An asparagine on a helix, polar among its leucine and isoleucine neighbours, marks this site on a dinitrogenase iron-molybdenum cofactor biosynthesis domain-containing protein from Ignavibacteriota. The binder was an antibody Fv, numbered here sequentially along each chain. None of these antibodies was made or assayed; every structure and binding effect is a prediction.

Target: MKLLAIPNFGERISPRLDYAESLHLITVEENSVIKKETIKIIPHNLLDRINLIIGLKPNVVICDGLSDLIYNKLTENKIEVIPWIHGSVNEIIEKYLNGDIQVKATKI

Starting Fv: VH: EVKLLESGPGLVAPSESLSITCTISGFSIRKDDYSWIRQPPGKGLEWLGVIEYNGKTEFNSLFKSRLSITRDNSKSQVFLEMDSLQTDDTAMYYCAKGRFVFQFLYWGQGTSVTVSS VL: EIVMTQSPKFMSTSIGDRVNITCKATQNPFFSQTWYQQKPGQSPQALIFLAFLPNTGVPARFTGSGSGTDFTLTINNVKSEDLADYFCLQGNPNPNTFGSGTKLEIK

Predicted structure:
Amino acid sequence: MKLLAIPNFGERISPRLDYAESLHLITVEENSVIKKETIKIIPHNLLDRINLIIGLKPNVVICDGLSDLIYNKLTENKIEVIPWIHGSVNEIIEKYLNGDIQVKATKI
Amino acid sequence: EVKLLESGPGLVAPSESLSITCTISGFSIRKDDYSWIRQPPGKGLEWLGVIEYNGKTEFNSLFKSRLSITRDNSKSQVFLEMDSLQTDDTAMYYCAKGRFVFQFLYWGQGTSVTVSS
Amino acid sequence: EIVMTQSPKFMSTSIGDRVNITCKATQNPFFSQTWYQQKPGQSPQALIFLAFLPNTGVPARFTGSGSGTDFTLTINNVKSEDLADYFCLQGNPNPNTFGSGTKLEIK
């Protein structure tokens, strides 16, 4: 069972994790979605926003853009980061479940 | 709707064992974690331990030597066993559903356990 | 293990007042902090998750704030039904630990 975190703006992935308004939290087991939730990111300063994500203990953060600082802090806390992913949250979840995670490596 | 209901012995003699059953209705329990929490009369809350969806357990170190937590997903039940009870183990015992960031959203009504000769 | 130091232990207040209850953690729980209300004779009920996120149905006069190791529950415009014990919890890491509680009485 894995927890995915996708920083979002409405139904779409946020262009920048640093400025995302909310997190889409998805629990997956094998190839199935078990639970979805969205929480608002209320802390304004960057460190508190990062600490919120760390405290949620996601296995994977799937995002578009993020700074090297955020990338390093997440990976130091054993969180896998899949950057440079675009599209709607639902499309991204489907791609992840289908094993299309390698598409992120080609970017854009 | 999710309901948790604890069932226990009420009265236990010193040095004896406690066995409490939490029965869950409204959801399949196989994907959820369950905690046991107690509250001595007029006092605060003490976390005893958790059993995870996969059967892994973790216990508060203060009680670890005396505790066992098990689950039976087919019966939608979670069990607390505690050995060597003393009078200061008198408390209200709760089961609570917790997983994720929304810990502990659901609590049972509790079952009172009194340890007395 | 993280110790949650809750204060005050006891507070007497009047209807309409503003009340602050604090918890201080010995280590940063990374926003894994929950506030509970326990009315007389009842089980605890969750008020605020993640230091700031209200539970469904919780009146807007209850707010949570704080970051790092310092957390505050604020009750604005206290009402008679707010007579309860209040507890903070940290959930990261195990063992989960509760503050000692605050008894709120209404004059």

At the outset, light-chain Phe30 and Phe31 met the target helix around Asn51, with light-chain Leu50 against target Leu56 and light-chain Phe52 by target Ile42 and Pro43. Heavy-chain Phe100 and Phe102 covered the target's strands, heavy-chain Tyr53 rested on target Met1, and heavy-chain Lys31 formed a salt bridge with target Glu29.

The first design, light-chain Phe31→Ala, was predicted to destabilize the complex severely. The ring had lain across target Pro43, Asp48, Asn51 and Leu52, whereas alanine reached only Asn51. Light-chain Phe52 also slipped off target Ile42 and Leu52, suggesting that the missing ring had both covered the helix and steadied its neighbours. The starting Fv remained the incumbent.

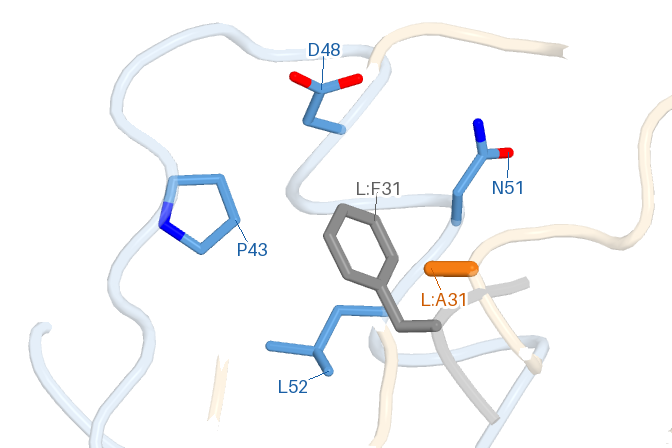
Light-chain Phe31→Ala, with the old side chain gray, the new one orange, and target Pro43, Asp48, Asn51 and Leu52 blue. Here and below, any dashes link polar atoms that lie close in one sampled model; the discussion ignores those that don't recur across predictions.

With heavy-chain Tyr53→Gln/light-chain Phe31→Lys, predicted affinity fell steeply. No reliable binding geometry emerged, so there were no new contacts to read. Lysine might have paired with target Asp48 but probably suited Pro43 and Leu52 poorly, and the heavy-chain edit also removed a ring from target Met1.

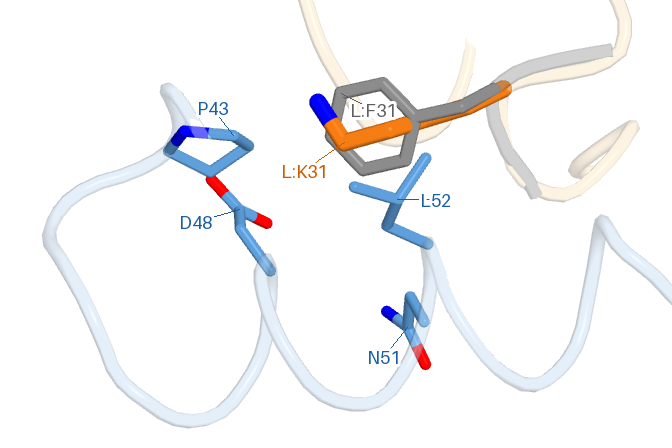
Light-chain Phe31→Lys, superposed on the earlier pose beside target Pro43, Asp48, Asn51 and Leu52.

Light-chain Phe30→Tyr/Asn92→Phe was predicted to boost binding, and became the incumbent. The tyrosine kept the old ring's contacts with target Asn51 and Ile54. Where asparagine had only hydrogen-bonded to target Lys57, phenylalanine spread over Ile54, Gly55 and Lys57, while its backbone made a hydrogen bond to that lysine. The added nonpolar contact is a plausible explanation, though neither edit was tried alone.

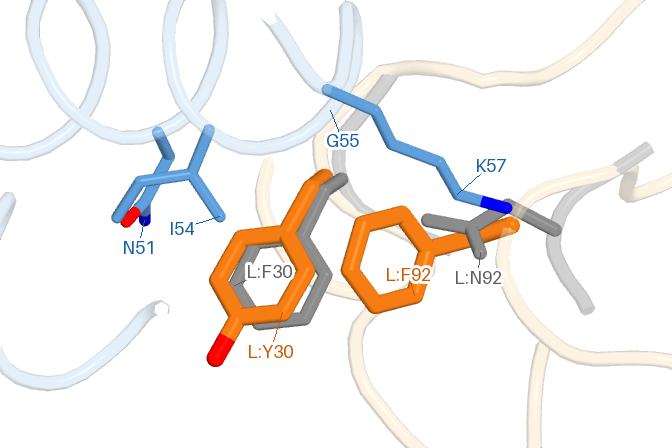
Light-chain Phe30→Tyr/Asn92→Phe with target Asn51, Ile54, Gly55 and Lys57.

On that background, heavy-chain Tyr53→Phe/light-chain Phe31→Ile was predicted to diminish binding greatly. The Fv could no longer be placed with confidence. Isoleucine is hydrophobic, but its branched shape may be a poor substitute for a flat ring along the target helix. The lost heavy-chain hydroxyl could have mattered too.

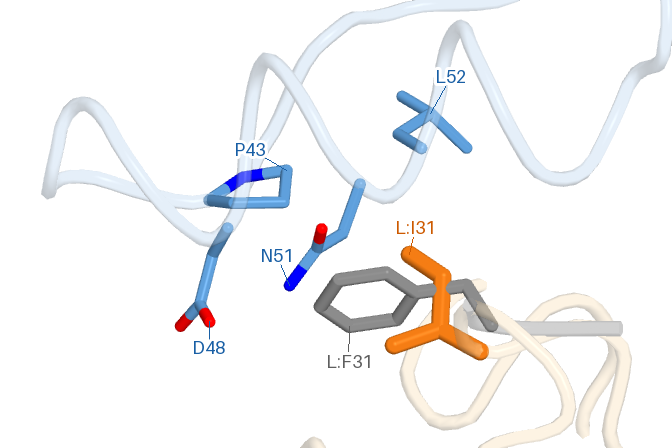
Light-chain Phe31→Ile beside target Pro43, Asp48, Asn51 and Leu52.

Heavy-chain Phe100→Asp/light-chain Phe31→Lys sent predicted affinity sharply down and left the binding mode uncertain. The heavy-chain ring had spanned target Leu3, Leu25, Ile26 and the stretch from Lys35 to Glu37. Aspartate there would bring a negative charge against hydrophobic side chains and a glutamate, presumably compounding the loss of the light-chain ring.

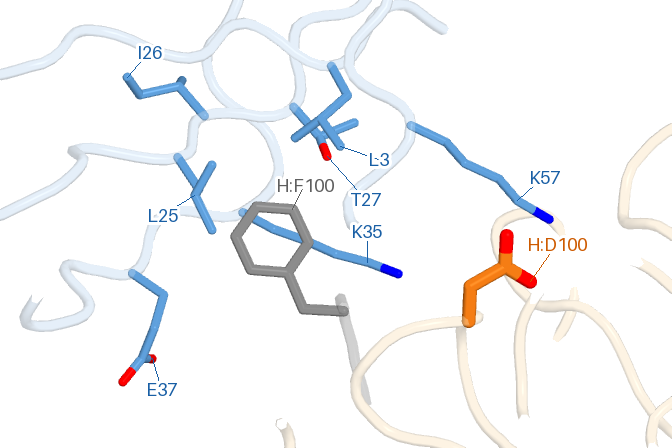
Heavy-chain Phe100→Asp, superposed on the earlier pose near target Leu3, Leu25, Ile26, Lys35 and Glu37.

The design carrying heavy-chain Phe100→Trp/Val101→Phe was predicted to destabilize the complex badly. Tryptophan kept only target Leu3 from the old ring's broad footprint. The new phenylalanine added target Leu3 and Glu37 to valine's contacts with Leu25 and Leu56, while heavy-chain Arg99 came close to the like charge of target Lys35. Enlarging adjacent side chains may have overcrowded the loop.

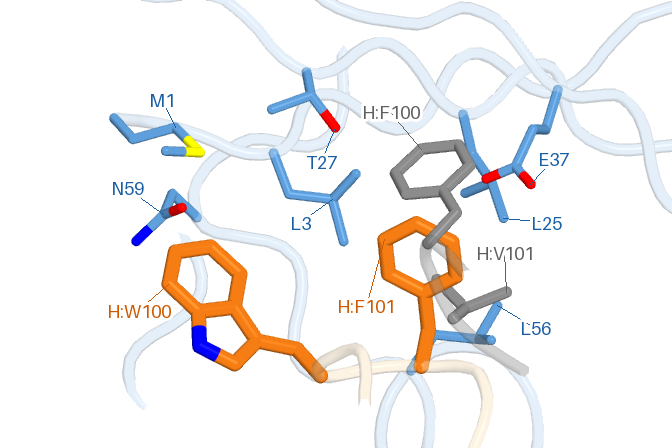
Heavy-chain Phe100→Trp/Val101→Phe near target Leu3, Leu25, Glu37 and Leu56, with the old binder superposed on the new pose.

After light-chain Tyr30→Asp, predicted affinity fell a long way, and no dependable complex was modelled. Phenylalanine and tyrosine had each lain against target Asn51 and Ile54. A short carboxylate offers isoleucine little surface and is costly to strip of water, which probably explains the loss.

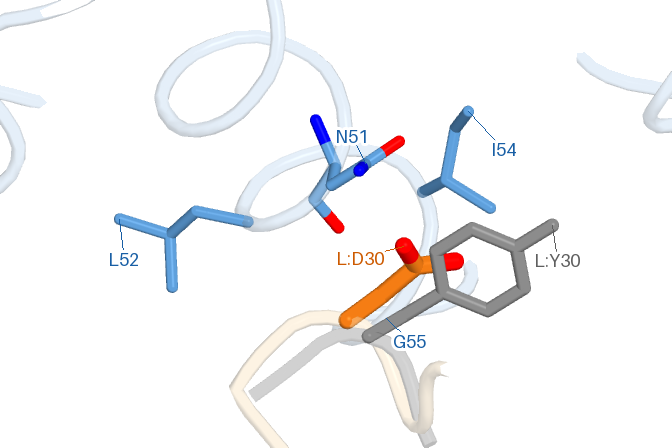
Light-chain Tyr30→Asp, superposed on the earlier pose beside target Asn51, Leu52, Ile54 and Gly55.

Heavy-chain Tyr53→Gln/light-chain Phe31→Tyr was predicted to diminish binding severely. The contacts hardly explained this: glutamine still met target Met1, and tyrosine kept the phenylalanine's partners while adding a hydrogen bond to target Asp48. The visible loss was the salt bridge from heavy-chain Lys31 to target Glu29. Whichever edit was responsible, an extra hydrogen bond did not compensate.

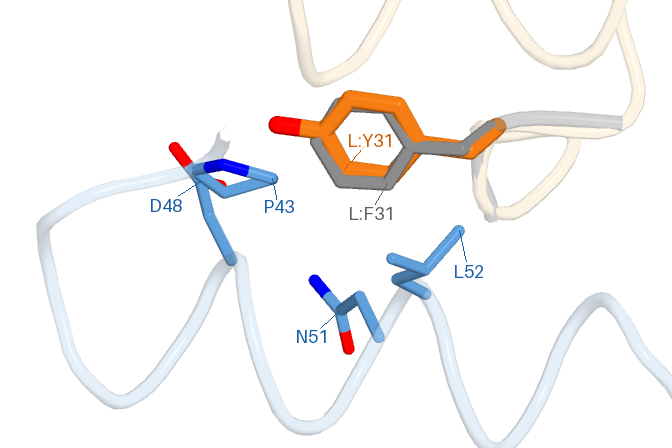
Light-chain Phe31→Tyr with target Pro43, Asp48, Asn51 and Leu52.

For light-chain Asn28→Gly/Phe31→Val, the fall in predicted affinity was large, and the Fv's placement was unresolved. The asparagine had only grazed target Asn51, although glycine could have loosened the loop. Valine was probably too short to span target Pro43 and the helix as the ring had.

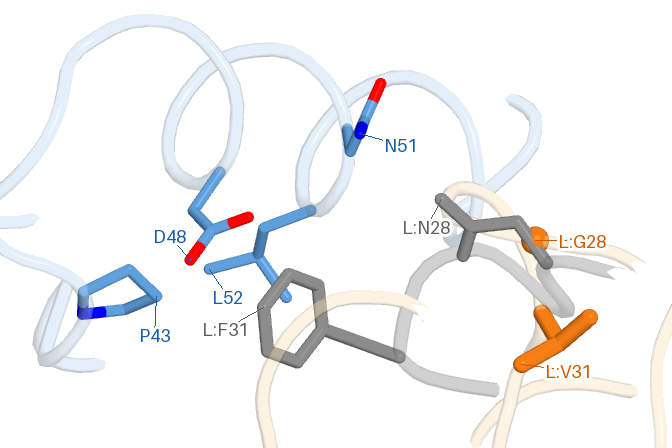
Light-chain Asn28→Gly/Phe31→Val, superposed on the earlier pose near target Pro43, Asp48, Asn51 and Leu52.

Light-chain Leu53→Tyr was predicted to stabilize the complex, and was carried forward in the new incumbent. Leucine had touched only target Ile39. Tyrosine extended along Ile39, Lys40 and Ile42 and hydrogen-bonded to the Lys40 backbone. A long ring with a polar tip seems well matched to this stretch, where hydrophobic side chains flank accessible backbone. Contacts shifted elsewhere too, with heavy-chain Phe102 taking over target Leu25 and Leu56 from heavy-chain Val101.

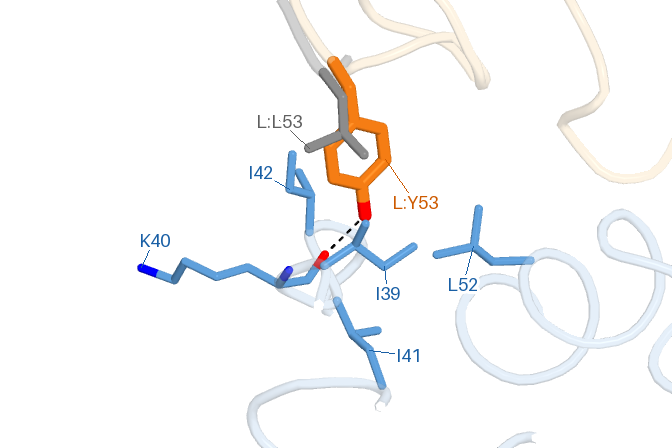
Light-chain Leu53→Tyr with target Ile39, Lys40, Ile41, Ile42 and Leu52.

With light-chain Tyr30→Arg/Phe92→Tyr, predicted affinity fell far below the incumbent's. Arginine retained target Asn51 and Ile54 and hydrogen-bonded to the former, while tyrosine gave up target Gly55 and bonded to Asn77. Across the interface, heavy-chain Lys31 and Arg99 lost their salt bridges to target Glu29 and Glu37. The new polar contacts may have come at the price of shifting the whole Fv.

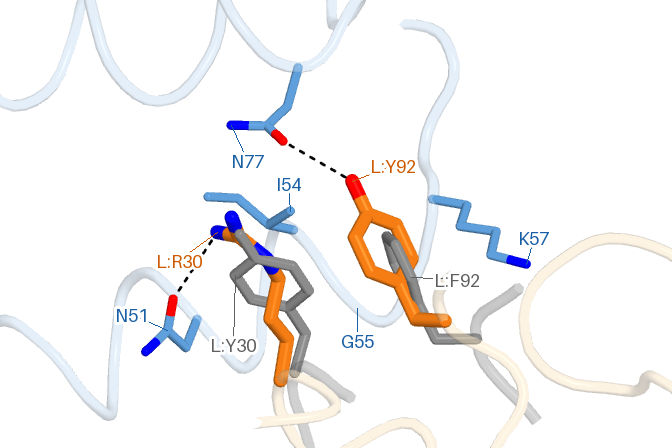
Light-chain Tyr30→Arg/Phe92→Tyr with target Asn51, Ile54, Gly55, Lys57 and Asn77.

Heavy-chain Asn54→Asp left predicted affinity essentially unchanged. Neither side chain made a persistent contact with the target, so the added charge presumably had little to act on. The edit was not kept.

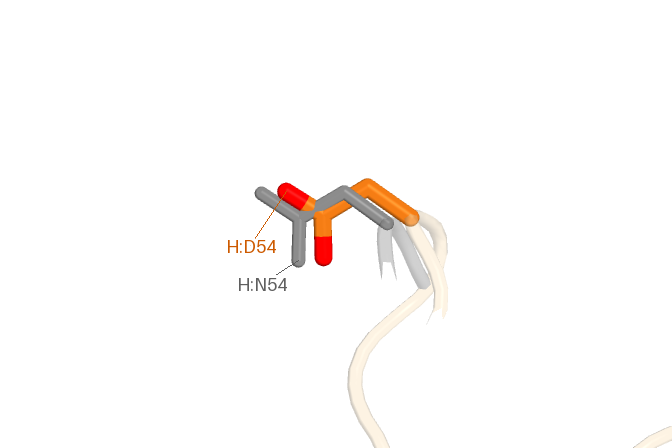
Heavy-chain Asn54→Asp, with no target residue near enough to draw.

Heavy-chain Arg99→Ile was predicted to destabilize the complex greatly. Arginine had formed a salt bridge with target Glu37, and isoleucine found no lasting partner. The adjacent heavy-chain Phe100 also lost target Lys36 and Glu37, so the charge pair may have helped seat that ring on the strand.

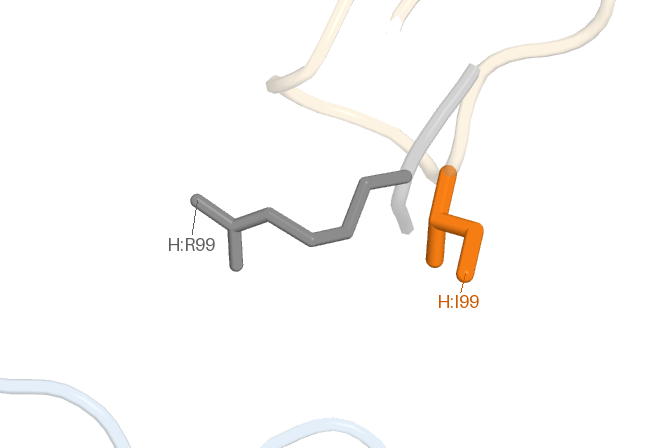
Heavy-chain Arg99→Ile, with the old binder superposed on the new pose and no target residue near enough to draw.

The edit heavy-chain Tyr53→Glu was predicted to diminish binding. Tyrosine had both leaned on target Met1 and hydrogen-bonded to its backbone, while glutamate scarcely brushed it. Heavy-chain Phe100 also drew away from target Lys35, Lys36 and Glu37. The tyrosine apparently helped anchor this edge of the interface.

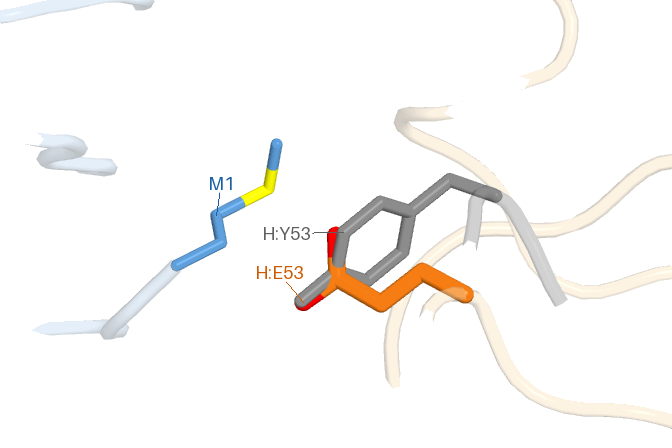
Heavy-chain Tyr53→Glu beside target Met1.

Under heavy-chain Tyr53→Phe/light-chain Phe52→Tyr, predicted affinity fell. The heavy-chain ring stayed on target Met1 but lost its hydrogen bond, and the light-chain tyrosine simply reproduced the contacts with target Ile42 and Pro43. The missing bond is a likely cost, though a penalty from the new hydroxyl cannot be excluded.

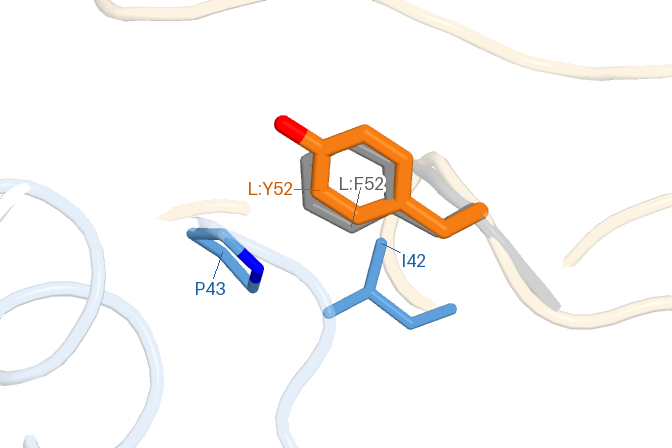
Light-chain Phe52→Tyr beside target Ile42 and Pro43.

Heavy-chain Phe100→Leu/light-chain Phe52→Tyr was predicted to destabilize the complex. Leucine held target Leu25 and Glu37 but no longer reached Leu3, Lys35 or Lys36, suggesting that it was too small for the patch. The tyrosine again added no contact, and light-chain Ser67 lost its hydrogen bond to target Asp48. Either edit could have contributed.

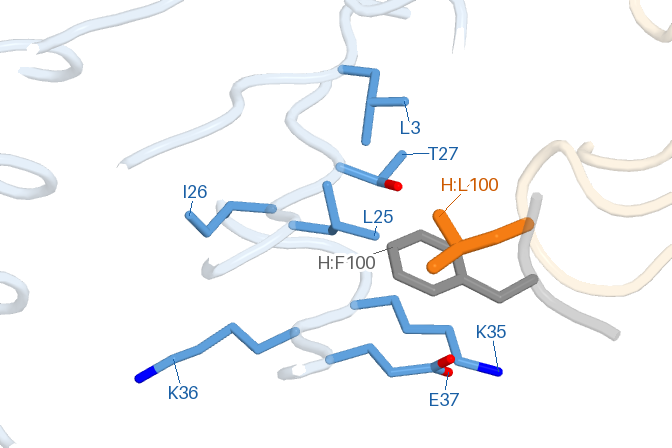
Heavy-chain Phe100→Leu with target Leu3, Leu25, Lys35, Lys36 and Glu37.

The best design overall carried light-chain Phe30→Tyr/Leu53→Tyr/Asn92→Phe with the heavy chain unchanged. Its predicted affinity rose far above that of the start, and its interface was modelled with confidence.

Final Fv: VH: EVKLLESGPGLVAPSESLSITCTISGFSIRKDDYSWIRQPPGKGLEWLGVIEYNGKTEFNSLFKSRLSITRDNSKSQVFLEMDSLQTDDTAMYYCAKGRFVFQFLYWGQGTSVTVSS VL: EIVMTQSPKFMSTSIGDRVNITCKATQNPYFSQTWYQQKPGQSPQALIFLAFYPNTGVPARFTGSGSGTDFTLTINNVKSEDLADYFCLQGFPNPNTFGSGTKLEIK

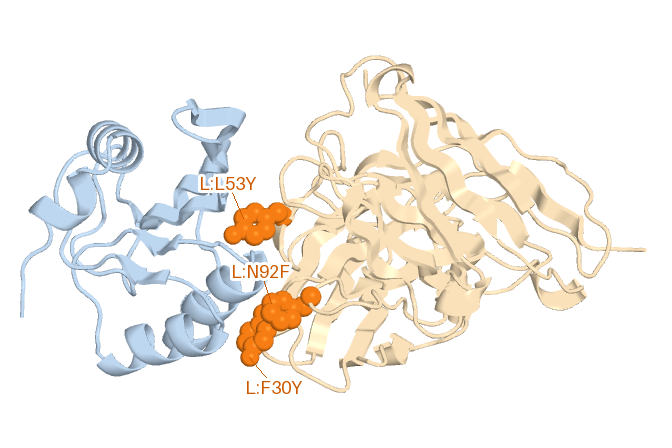
The whole final complex, with the target pale blue, the binder pale orange, and side chains that differ from the start as orange spheres.

Against this target, the predictions favor aromatic rings spread over the helix and strands, supported by well-placed polar contacts. On the helix side, that means light-chain Phe31 over target Asp48, Asn51 and Leu52, a ring at light-chain position 30 against target Ile54, and light-chain Phe92 by target Gly55 and Lys57. Light-chain Tyr53 is favored along target Ile39 to Ile42, as is heavy-chain Tyr53 at target Met1, each combining ring contact with a hydrogen bond to the target's backbone. On the strands, the preference is for heavy-chain Phe100 across target Leu3 and Leu25, with heavy-chain Arg99 and Lys31 paired to target Glu37 and Glu29.

The predictions argue against shrinking these rings, replacing them with charges, enlarging heavy-chain positions 100 and 101 together, or accepting new hydrogen bonds at the expense of existing salt bridges. Every design that replaced light-chain Phe31 was predicted to bind far more weakly, although only alanine was tried there on its own.